# A nanobody against a VapC45 PIN-like domain

The target is a VapC45 PIN-like domain-containing protein. Its site combines nonpolar side chains, charged residues and exposed backbone where helices give way to loops.

Target sequence: MSSPRNTASAKRKSKRSAERNSSAQKSSPPPEFLLDRCLGKGVAIGLAELGWIIHRITDHFPNDAQAITDEEWIDYGLCHGWIPLCKDSRIKSRPAERRPLVDHDAPLFYLDNQQLVITEMIARFHSAQAAIYRAIRRGGAAAYAVGPVGQRLRKTWP

Starting nanobody: EVQLVESGGGLVQTGDSLRLSCAASGSISNIKQVAWFRQAPGKQRELVARVNQWGGERYADFAKVRFTISRDTAKQTVYLQMSSLRPEDTAVYYCAVKVSPKRYWGQGTQVTVSS

Folding the sequences together gives this model.
Amino acid sequence: MSSPRNTASAKRKSKRSAERNSSAQKSSPPPEFLLDRCLGKGVAIGLAELGWIIHRITDHFPNDAQAITDEEWIDYGLCHGWIPLCKDSRIKSRPAERRPLVDHDAPLFYLDNQQLVITEMIARFHSAQAAIYRAIRRGGAAAYAVGPVGQRLRKTWP
Amino acid sequence: EVQLVESGGGLVQTGDSLRLSCAASGSISNIKQVAWFRQAPGKQRELVARVNQWGGERYADFAKVRFTISRDTAKQTVYLQMSSLRPEDTAVYYCAVKVSPKRYWGQGTQVTVSS
């Protein structure tokens, strides 16, 4: 249980101190997400019921967010610390989506299949939650494809 | 506009520990990253450690075992706990915060480790 980074102090700590330190080391809040319009209300509700902290762009922009560009809503969300979840990403063909990720040093996550029903979309995001959280904590501008349940998160840009 | 003030540097012996502090003030909403850098005489400034807004930490190889970055958001303070200091750790240590796309720097605090 002792830590090499504080050899004298760690060697003298009791088991009870180590247990308290372990339970008290949740230092950062869980990530919050801003959902692409195309994911829809059902995905937002489903993820929220599974404990995700979800925001929808349709709640933040006029005209059901129909006029807002990907660059604009992604930048808006990242200014609030909200990570973008997309139904699809054209990051390879549309460099404008990349700019807010670079500006905010943050990742984006998207589904790699546009023909999914709501329950499959929810299942894919949720089964990848641990990997998504690790990628967010690692930081860095990147796009990740979220594939079928059981597949590893795949970085597709850069 | 963010102002950063480092403290806690000084002259220490090989093997000692030291805790650096960095107080942040000004318009500090949306801090994306806090970090410590160092610059030894005749060398380029290099990352020591950083922590992003989601709590992810990264350390340079020389710092992985001996140094710990931490952040107290309520006090708007960043810390660097340094242990088992060596003469090669002698440098000016700089606090940095990123409020994308801009990075703000402190004035630096000198750490000198004697044999």

Numbering runs sequentially along each chain and follows no antibody scheme. At the outset, the binder's CDR1 loop meets target Leu78, Cys79 and His104, CDR2 lies around target Ile83, Ile136 and Arg137, and CDR3 reaches target Asp103 and His104. Each design modifies the best so far, called the incumbent. Every structure, gain, loss and tie described here is computed rather than measured.

## 1. N30Q/G56Y

Binder Asn30 hydrogen-bonds to the backbone of target Cys79, while binder Gly56 grazes target Arg137. The design is predicted to bind worse than the starting nanobody. It has no reliable pose, so the reason is conjecture: glutamine may overreach the backbone, or tyrosine may crowd CDR2.

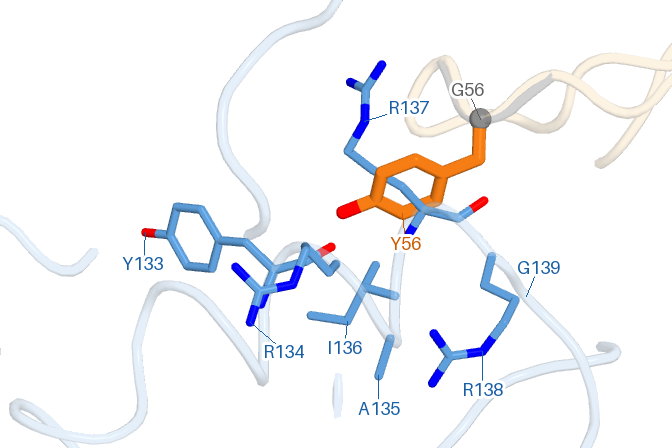
G56Y overlaid on the earlier pose near target Ile136, Arg137 and Arg138, with the old side chain gray, the new one orange and target residues blue. These views use one predicted model apiece and draw its polar contacts as dashes; the discussion ignores those that don't recur across predictions.

## 2. G55D/S100M

The backbone of binder Gly55 hydrogen-bonds to target Arg137, and binder Ser100 bonds to the backbone of target Asp103 and His104. Together the swaps are expected to hurt. Their contacts are uncertain, but aspartate restricts a flexible backbone and methionine lacks serine's hydroxyl, and either could matter.

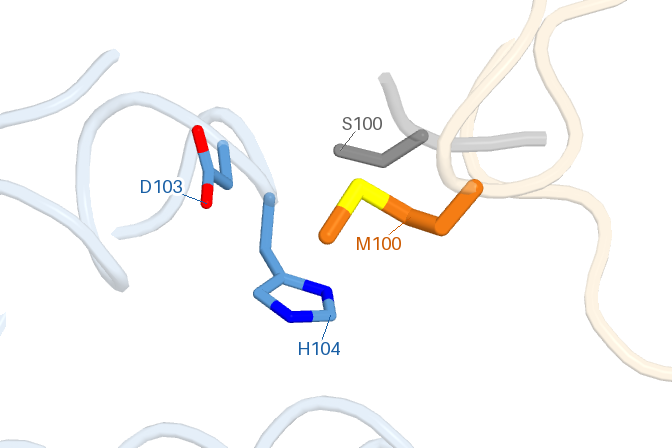
S100M overlaid on the earlier pose beside target Asp103 and His104.

## 3. N30Y/N52Q

Both binder asparagines hydrogen-bond to target backbone, Asn30 at Cys79 and Asn52 at Arg137. This design scores below the incumbent and cannot be placed with confidence. Such bonds demand a precise reach, which the larger replacements may miss.

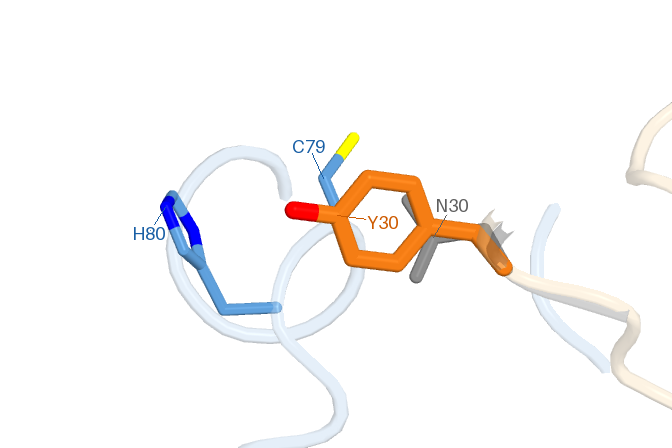
N30Y overlaid on the earlier pose beside target Cys79 and His80.

## 4. G55Y/P101R

Binder Gly55 has its backbone bond to target Arg137, whereas binder Pro101 only brushes target Asp103. Predicted binding is worse, and the starting nanobody remains the incumbent. No dependable pose emerges to show why, though either loop may struggle to house a large side chain.

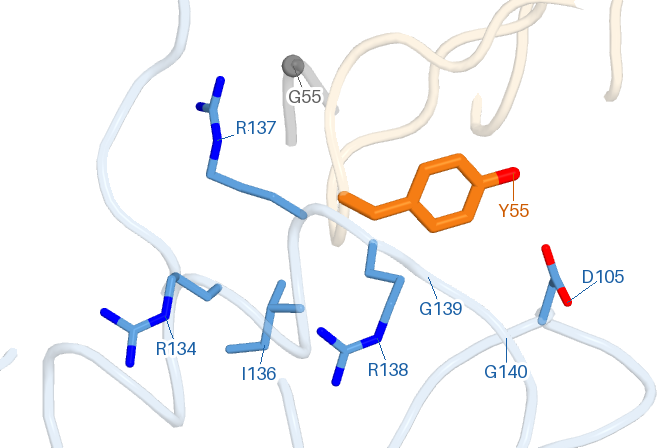
G55Y overlaid on the earlier pose near target Ile136, Arg137 and Arg138.

## 5. K98L/P101G

In the binder's CDR3, Lys98 makes only glancing contact with target Asp103 and Asp105, and Pro101 with Asp103. The design is predicted to bind far better and becomes the incumbent.

Leu98 now rests against target His104, Gly101 skims target Asp103 and His104, and the pose shifts. Binder Gln33 gains a hydrogen bond to target Asp105. Binder Arg50 forms a salt bridge with that aspartate and a hydrogen bond to the backbone of target Arg138. In exchange, binder Asn30 loses its bond to target Cys79, and binder Lys32 its bonds to target Leu78 and His104.

Leucine plausibly suits the histidine ring better than a lysine that never paired with the nearby acids, while glycine may let the loop settle. Neither swap can be credited alone.

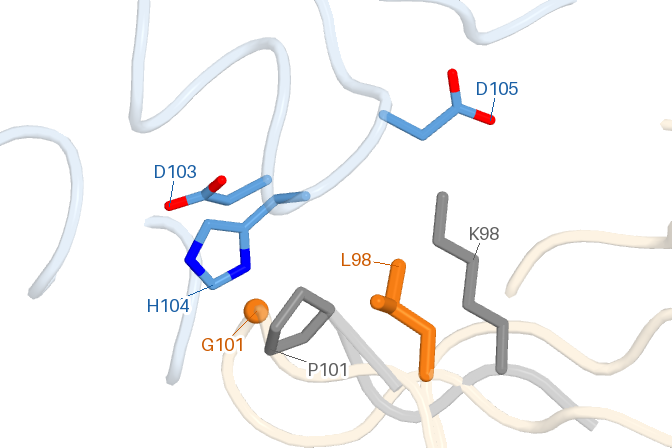
K98L/P101G beside target Asp103, His104 and Asp105.

## 6. N52K/W54R

Binder Asn52 bonds to the backbone of target Arg137. Binder Trp54 lies against target Ile83, Ile136 and Arg137, and its backbone also bonds to that arginine. The pair scores far below the incumbent. In a different pose, Lys52 forms a salt bridge with target Asp105, but Arg54 finds no lasting partner. The new ion pair apparently cannot repay the lost aromatic packing and hydrogen bonds.

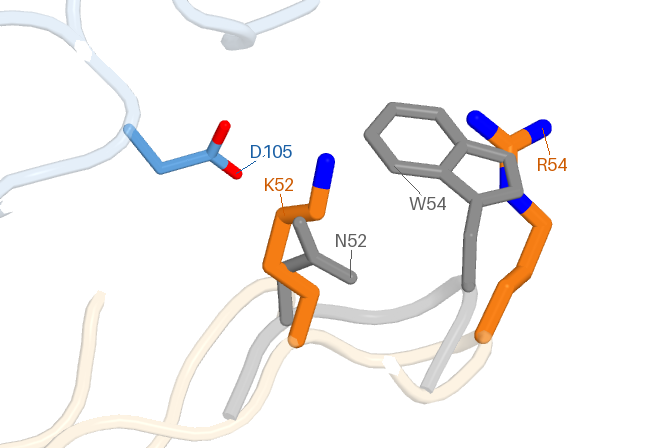
N52K/W54R near target Asp105, with the old binder overlaid on the new pose.

## 7. I28T/V99I

Neither Ile28 nor Val99 of the binder has a steady contact with the target. The swaps are expected to help, and both are carried forward. Thr28 and Ile99 also lack steady partners, so contacts do not explain the gain. An effect on loop shape is possible.

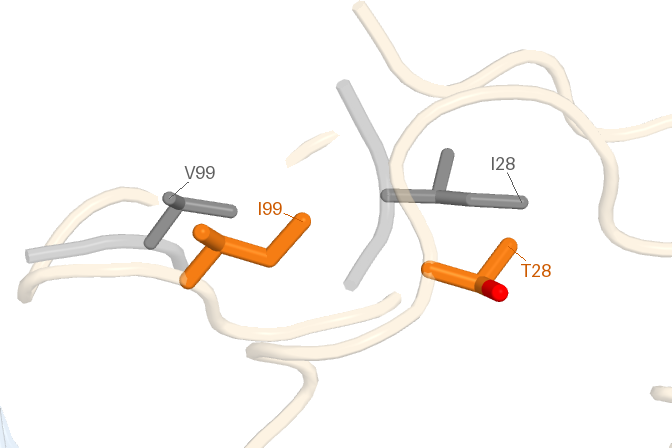
I28T/V99I, with no target residue close enough to draw.

## 8. G55F/L98F

The backbone of binder Gly55 now bonds to target Ser28, and binder Leu98 sits against target His104. With phenylalanine at both positions, the nanobody is predicted to bind far worse. Its placement is unresolved. A rigid ring may crowd CDR2, fit poorly against the histidine, or both.

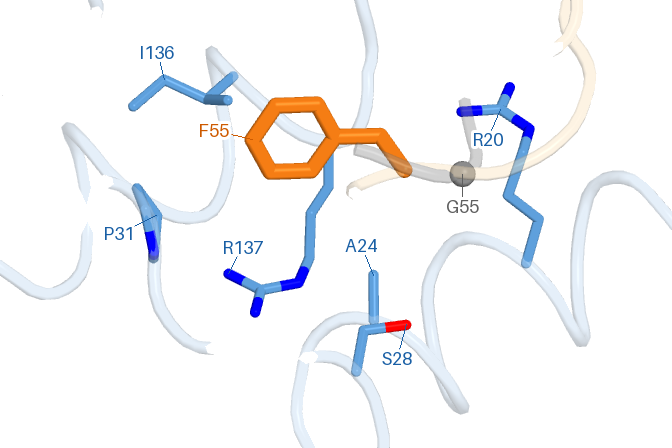
G55F with target Ser28, Pro31, Ile136 and Arg137.

## 9. K32H/S100N

Binder Lys32 lightly touches the target stretch from Leu78 to Gly81, and binder Ser100 grazes target Cys79 and His104. The design scores above the incumbent and replaces it.

His32 hydrogen-bonds to the backbone of target Leu78, and both His32 and Asn100 pack against target Cys79, although binder Gly55 loses its bond to target Ser28. The compact polar side chains seem to fit this helix end more closely, but their contributions cannot be separated.

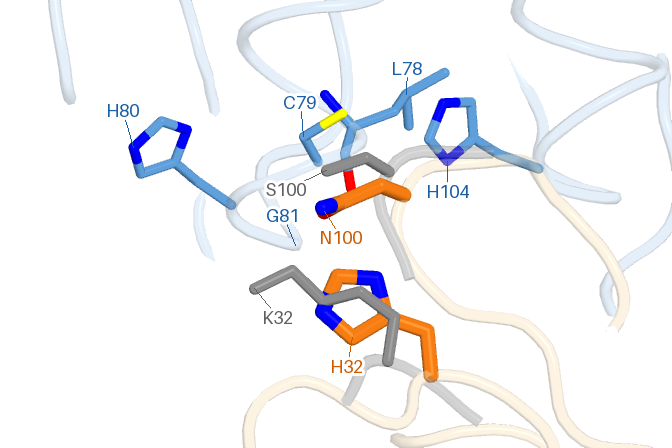
K32H/S100N with target Leu78 through Gly81 and His104.

## 10. G55S/G56A

The adjacent binder glycines make only faint contact with target Arg137. These small additions are expected to hurt greatly, and they leave no trustworthy pose. Glycine permits backbone angles that other residues resist, so one or both positions may serve the shape of CDR2 more than any direct contact.

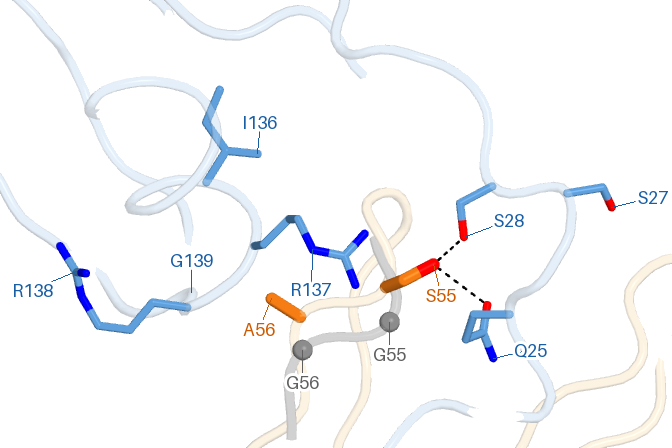
G55S/G56A with target Ser28, Ile136, Arg137 and Arg138.

## 11. Q33K/L98K

Binder Gln33 hydrogen-bonds to target Asp105, next to where binder Leu98 meets target His104. The lysine pair scores far below the incumbent, with no pose firm enough to interpret. Nearby aspartates apparently do not make positive charge a substitute for a fitted hydrogen bond and nonpolar packing.

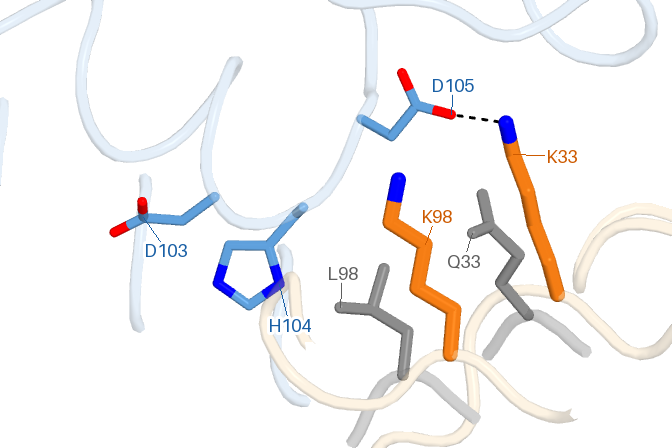
Q33K/L98K with target Asp103, His104 and Asp105.

## 12. Q33H/L98R

The same binder positions change again, Gln33 at target Asp105 and Leu98 at target His104. Binding is predicted to be far worse.

His33 only brushes target His104 and Asp105, and Arg98 scarcely reaches target Asp103. The pose shifts, giving binder His32 and Asn52 new bonds to the backbone of target Cys79 and Ile136, respectively. These gains seem too small to offset the lost packing and the lost bond to Asp105.

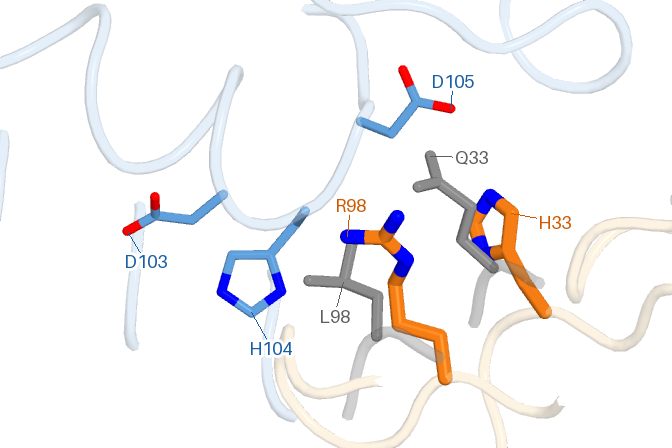
Q33H/L98R with target Asp103, His104 and Asp105.

## 13. G56S/G101A

Binder Gly56 skims target Arg137, while binder Gly101 skims target Asp103 and His104. The design scores far below the incumbent, and its contacts cannot be assigned reliably. Lost backbone freedom is a plausible cause, in either loop or both.

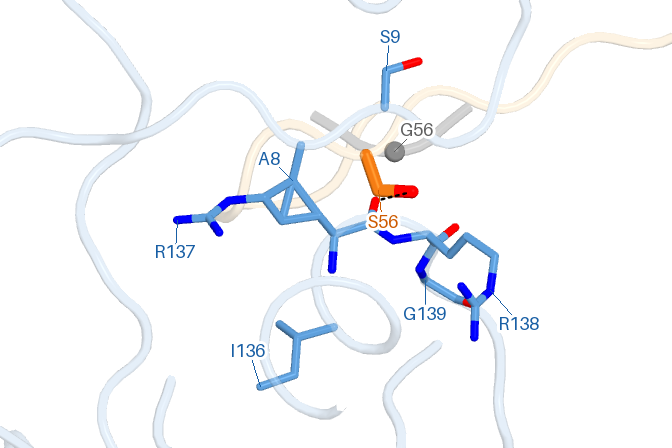
G56S with target Ile136 through Gly139.

## 14. R50G/G56A

Binder Arg50 forms a salt bridge with target Asp105 and bonds to the backbone of target Arg138. Binder Gly56 just touches target Arg137. The swaps are expected to hurt severely, and no credible pose results. Glycine cannot supply arginine's charge or reach, but G56A also appears in design 10 and may share the blame.

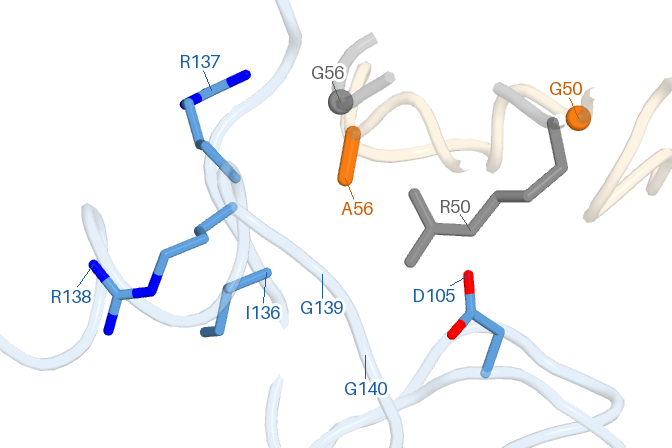
R50G/G56A with target Asp105 and Ile136 through Gly140.

## 15. Q53Y/N100M

Binder Gln53 grazes target Pro29 and Gly81, and binder Asn100 leans on target Cys79. The design scores about level with the incumbent, which is retained.

Tyr53 packs against target Pro29 and Gly81, and Met100 keeps the contact with Cys79. Binder Asn52 adds a bond to the backbone of target Ile136, and binder Trp54 adds packing with target Gly81. The richer contacts do not explain the tie, and opposing effects could be cancelling.

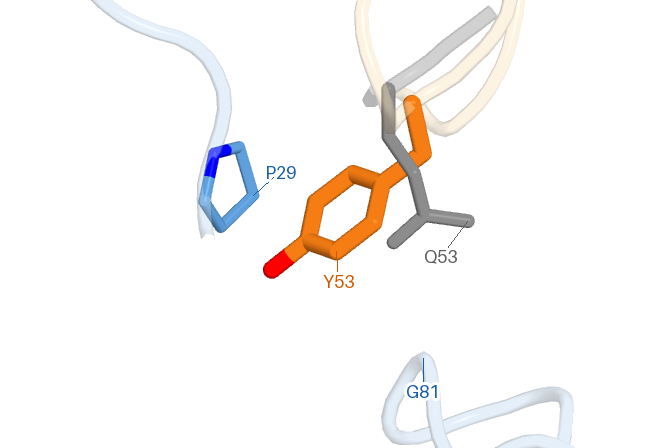
Q53Y beside target Pro29 and Gly81.

## The resulting nanobody

The best overall is design 9, which carries I28T/K32H/K98L/V99I/S100N/P101G and is predicted to bind far better than the start.

Final sequence: EVQLVESGGGLVQTGDSLRLSCAASGSTSNIHQVAWFRQAPGKQRELVARVNQWGGERYADFAKVRFTISRDTAKQTVYLQMSSLRPEDTAVYYCAVLINGKRYWGQGTQVTVSS

Its interface is modelled with confidence. Binder Asn30 again bonds to the backbone of target Cys79, and binder Arg58 bonds to the backbone of target Arg138 and Gly139.

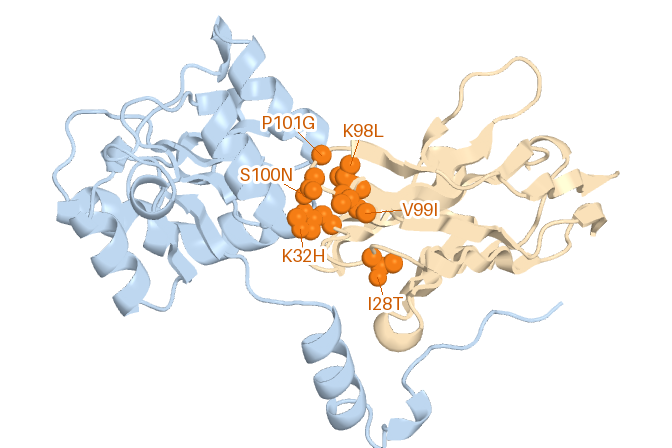
The final complex, with the target pale blue, the binder pale orange and side chains that differ from the start as orange spheres.

## What this target wants

The predictions favor nonpolar packing flanked by well-placed polar groups. Binder Trp54 supplies a broad aromatic face to target Pro31, Ile83, Ile136 and Arg137, while binder Leu98 offers a medium-sized aliphatic surface to target His104. Target Asp105 is served by the binder's neutral Gln33 and positive Arg50. Exposed target backbone takes hydrogen bonds from binder Asn30, His32, Arg50, Asn52 and Arg58, and target Cys79 is covered by binder His32 and Asn100.

They also favor keeping glycine at binder positions 55, 56 and 101, whereas positions 53 and 100 appear more tolerant. They argue against positive charge at binder positions 33, 52, 54 and 98, an aromatic ring at 98, longer side chains at 30 and 52, and removal of Arg50. Because every swap comes paired with another, each of these single-position preferences remains an inference.